The starting design is a 64-residue minibinder, two helices joined by a loop, modelled against acyloxyacyl hydrolase from Persicirhabdus sediminis.

Target: MKTILSPLCATVLVLSSQLANADQWNLGLGYGKQPSANPDQNNSSFDLSYTFYRTSLFDCDNWEFQLGAGYSYLWTDADINEDLHLFSIKTTLRYYFLERDWIRPFLNVTIAPAYMTEDSLGYRRQGSNFIFDDHFGVGAYFGENKDWEVMFSYRHLSNANLSKPNPGIDIPFNLSIGKKF

Starting design: SREERERSIERRLLNVFIKMFKISMRGIFSDGDDDDDEIEAVLEELPRLLRELRRLRAEIARDA

Binder helix 1 lies across the target's strands, setting L13, L14, F17, M20, F21 and M25 on a largely hydrophobic surface. Its R7 forms a salt bridge with target D59, while E10 and S24 hydrogen-bond to target T55 and D134. Helix 2 runs mainly along the target's N-terminal segment.

All structures and outcomes here come from computation, not experiment. Each round changes the incumbent, the best design so far, and is judged against it.

## Round 1: E10Q

Problem: What happens when E10Q removes a charge from binder helix 1?

Solution: The change is predicted to strengthen binding and is kept. Glutamine preserves glutamate's contact and hydrogen bond with target T55. Elsewhere, binder E6 bonds to target Y53, and binder F21 and I23 reach target F136 and F132. A neutral amide may suit the edge of a hydrophobic surface better than a charge.

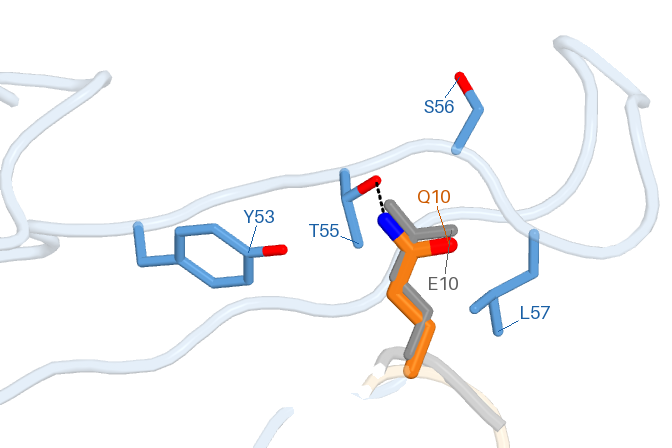
E10Q beside target Y53, T55 and L57, with the old side chain gray, the new one orange and target residues blue. The close-ups each come from a single predicted structure, whose polar contacts are dashed; some don't hold up in repeat predictions, and the text doesn't count them.

## Round 2: D34G

Problem: How does the binder fare with D34G in its loop?

Solution: It comes out ahead in the prediction and becomes the incumbent. Aspartate has no steady target contact, whereas glycine makes a backbone-to-backbone hydrogen bond with target N161. Glycine's flexibility probably lets the loop approach. Binder I28 also gains target H156, although the new E6 and F21 contacts disappear.

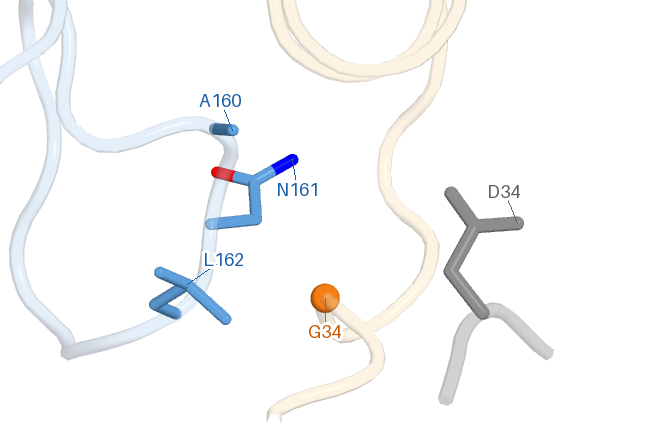
D34G near target A160, N161 and L162, with the old binder laid onto the new pose.

## Round 3: G34E

Problem: What does G34E do at the same loop position?

Solution: G34E is predicted to weaken binding, so glycine stays. Glutamate finds no steady partner, and binder positions 32 and 34 both lose their backbone hydrogen bonds to target N161. The loop's shape appears to depend on glycine.

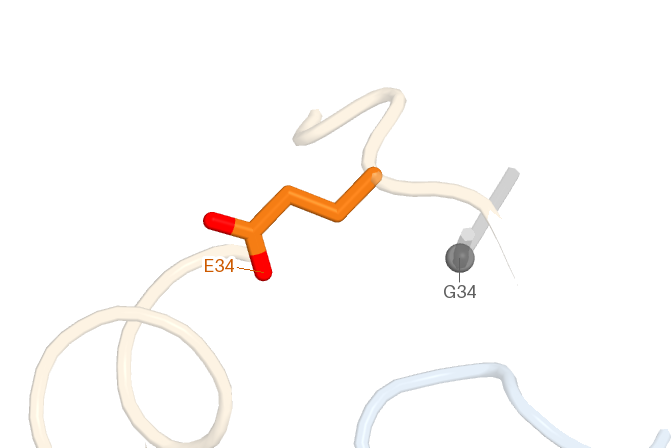
G34E, with the old binder laid onto the new pose and no target residue close enough to draw.

## Round 4: S24H

Problem: What follows when S24H puts a ring on binder helix 1?

Solution: This design is expected to be a much weaker binder and is dropped. Histidine retains serine's hydrogen bond to target D134 and adds contact with F132 and S158. However, binder M25 and I28 lose target F136 and H156, suggesting that the larger side chain displaces this end of the helix.

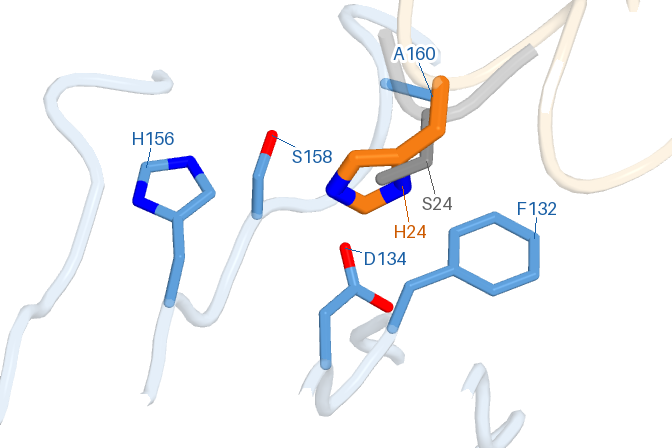
S24H among target F132, D134, H156 and S158.

## Round 5: L53E

Problem: How does L53E, adding a charge to binder helix 2, compare?

Solution: Predicted binding is about the same, and the incumbent stands. Leucine touches target L19 and Y53, while glutamate keeps only Y53. Contacts elsewhere shift both ways, so the L19 contact either matters little or is compensated.

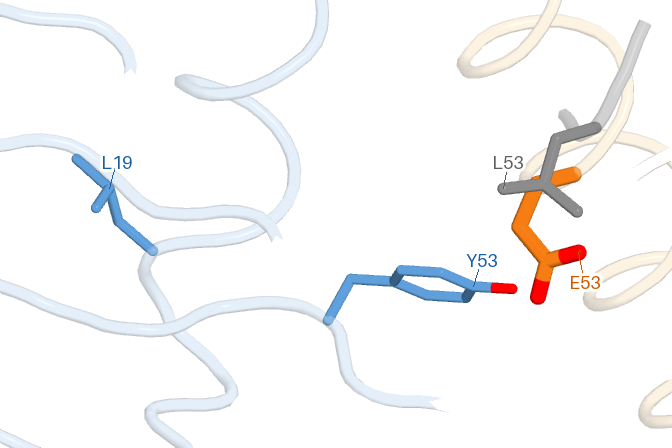
L53E beside target L19 and Y53.

## Round 6: Q10H and L46W

Problem: What comes of pairing Q10H in binder helix 1 with L46W in helix 2?

Solution: The pair comes out behind in the prediction, and neither is kept. Histidine preserves the hydrogen bond to target T55 and adds L57. Tryptophan trades leucine's contact with target L8 for F65, L67 and T91, while helix 2 shifts along the target's N-terminal segment. Its bulk may be responsible, but the two effects cannot be separated.

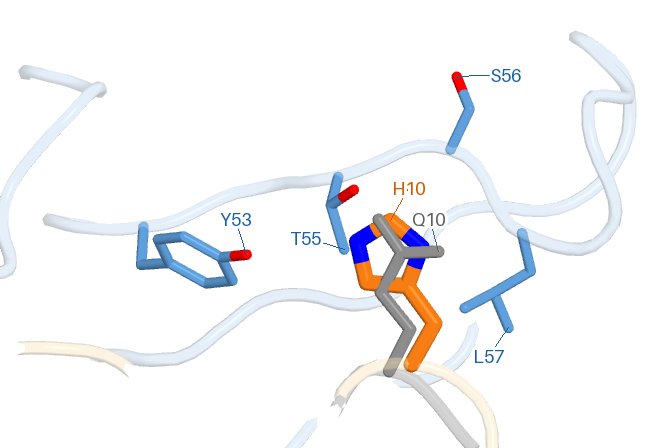
Q10H near target Y53, T55 and L57.

## Round 7: F17V

Problem: What is the effect of F17V, midway along binder helix 1?

Solution: Predicted binding weakens sharply, and the change is discarded. Phenylalanine spans target F65, T91, T92, L93, V109 and I111, but valine reaches only F65 and T91. The shorter side chain probably leaves much of this hydrophobic patch uncovered.

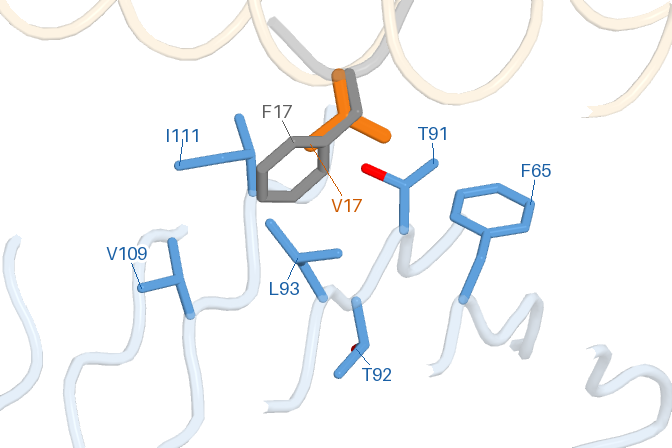
F17V against target F65, T91, T92, L93, V109 and I111.

## Round 8: F21V

Problem: And F21V, one turn farther along the binder helix?

Solution: The result is expected to be a weaker binder, so F21 stays. Phenylalanine rests on target V109 and I111, while valine holds only I111. The smaller penalty than at position 17 fits the smaller patch this ring covers.

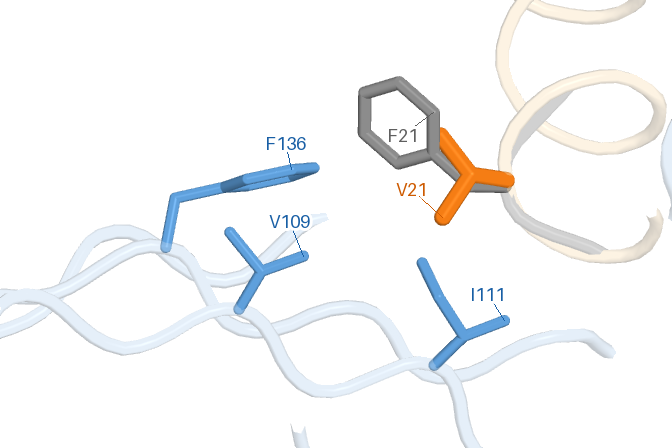
F21V near target V109, I111 and F136.

## Round 9: F17I

Problem: How does isoleucine serve the binder in F17I?

Solution: F17I comes out far behind in the prediction and is set aside. Isoleucine keeps target F65, T91, T92 and L93 but misses V109 and I111, as valine does. Both residues branch next to the backbone, which may limit their reach and fit less comfortably in a helix.

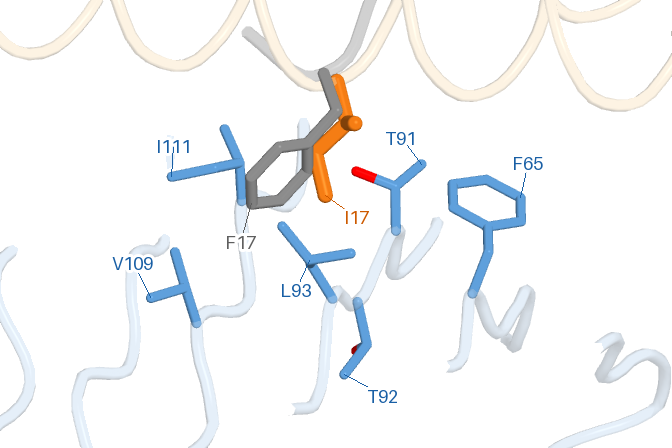
F17I against target F65, T91, T92, L93, V109 and I111.

## Round 10: I39M

Problem: What does I39M do early in binder helix 2?

Solution: It is predicted to weaken binding and is not adopted. Methionine meets the same target residues as isoleucine: M1, F132 and L162. Nearby, binder E40 loses a hydrogen bond to the target M1 backbone, and binder L43 loses target F130. The longer chain may nudge the helix out of place.

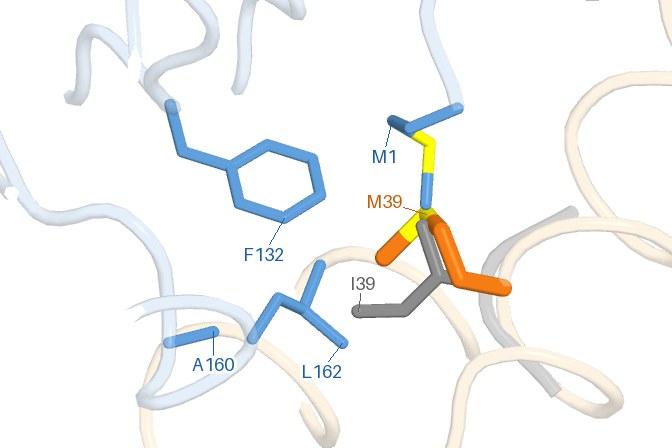
I39M among target M1, F132 and L162.

## Round 11: G34K

Problem: What happens when G34K brings a positive charge to the binder loop?

Solution: The design is expected to be a weaker binder, leaving the incumbent in place. Lysine touches target N161 but lacks glycine's backbone bond. Binder G27 and S30 also lose their bonds to N161, and binder D33 loses its salt bridge with target K164. Since either charge trails glycine, backbone geometry is the likelier explanation.

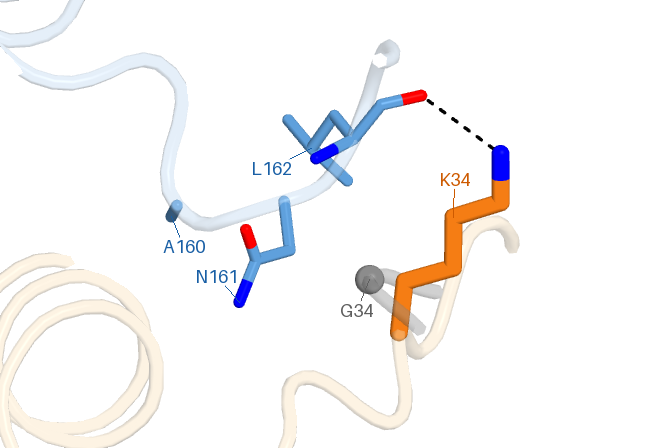
G34K near target A160, N161 and L162.

## Round 12: I39V

Problem: How does the binder respond to the shorter side chain of I39V?

Solution: I39V is predicted to strengthen binding and carries forward. Valine keeps target M1 and L162 but gives up F132, while binder L50 gains target V12. These contacts alone do not explain the gain, though the order of valine, isoleucine and methionine suggests a site with limited room.

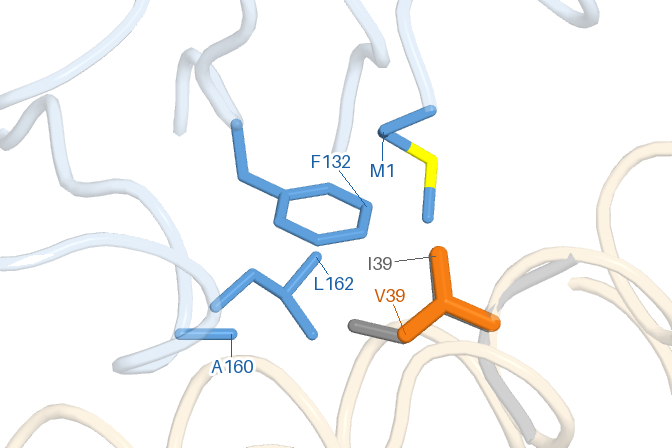
I39V among target M1, F132 and L162.

## Round 13: D33E and D36F

Problem: What results from D33E in the binder loop together with D36F in helix 2?

Solution: The pair comes out ahead in the prediction, and both changes join the incumbent. E33 gives up aspartate's salt bridge with target K164 and only grazes N161. Where D36 merely brushes target M1 and L162, F36 rests against T3 and I4. Binder V39 also trades target M1 for I4 and F132. New hydrophobic contact may outweigh the lost salt bridge, but neither change is tested alone.

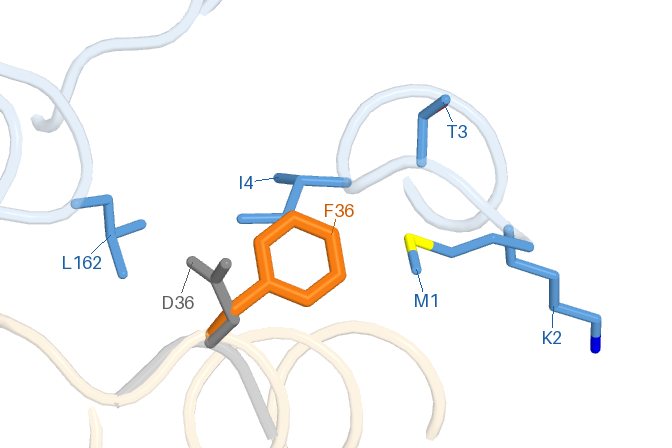
D36F beside target M1, K2, T3, I4 and L162.

## Round 14: S24K

Problem: What does lysine bring to binder helix 1 in S24K?

Solution: S24K is predicted to weaken binding, so serine remains. Lysine replaces serine's hydrogen bond to target D134 with a salt bridge, bonds to S158 and touches F132. Yet binder M20 loses target P113 and F132, while gaining I111. As with histidine, a larger residue seems to gain contacts at its neighbours' expense.

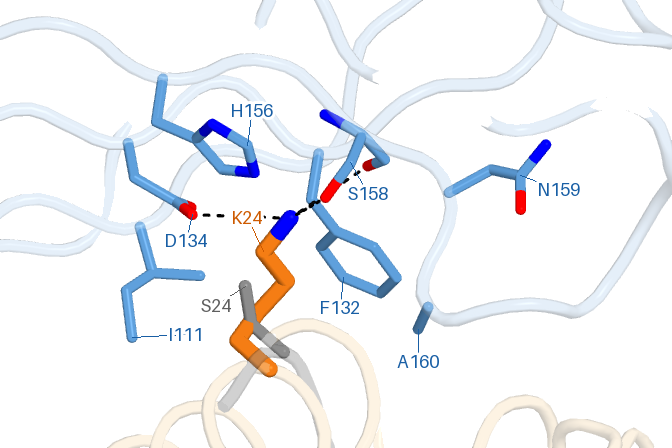
S24K among target F132, D134, H156 and S158.

## Round 15: F17L and E44S

Problem: How do F17L in binder helix 1 and E44S in helix 2 fare together?

Solution: The prediction is essentially unchanged, and the incumbent stays. Leucine keeps target T91, T92, L93 and I111, losing V109 but picking up F65. Serine only skims target P7, which glutamate rests against. Unlike valine and isoleucine, leucine still reaches I111, which may explain its apparent tolerance, although E44S could mask a cost.

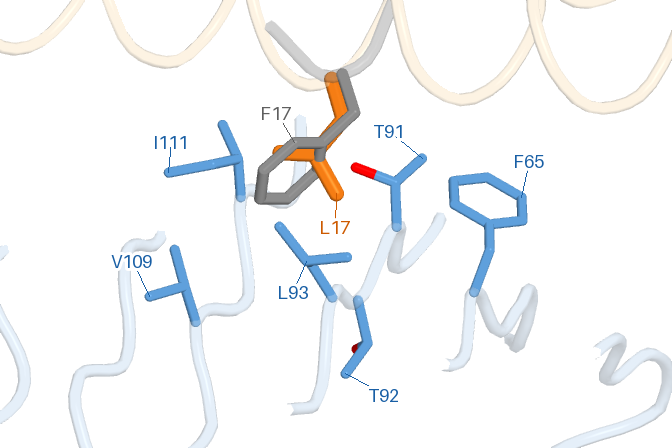
F17L against target F65, T91, T92, L93, V109 and I111.

## What this target wants

The best design overall carries E10Q, D33E, D34G, D36F and I39V. It is expected to be a much stronger binder than the start, and its interface is modelled with confidence.

Final design: SREERERSIQRRLLNVFIKMFKISMRGIFSDGEGDFDEVEAVLEELPRLLRELRRLRAEIARDA

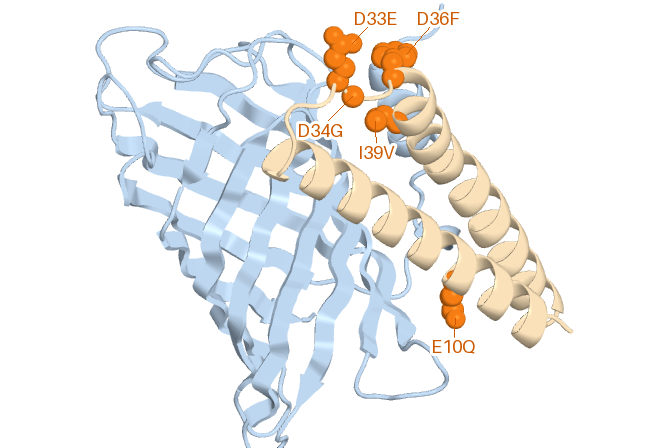
The final complex, with the target pale blue, the binder pale orange and side chains that differ from the start as orange spheres.

The predictions favor large hydrophobic residues on binder helix 1 that reach target V109 and I111: phenylalanine at 21, and phenylalanine or possibly leucine at 17. They prefer neutral glutamine to glutamate at binder position 10, beside target T55, and a small serine at 24, bonded to target D134.

In the binder loop they favor glycine at 34, with backbone hydrogen bonds to target N161. On helix 2 they favor compact valine at 39 and, with the evidence limited to its pairing with E33, phenylalanine at 36 against target T3 and I4. Binder position 53 tolerates leucine or glutamate.

The predictions argue against valine or isoleucine at binder position 17, valine at 21, large side chains at 24, charged residues at 34, methionine at 39, and H10 combined with W46. Extra contacts at one position are a poor guide when neighbouring residues lose theirs.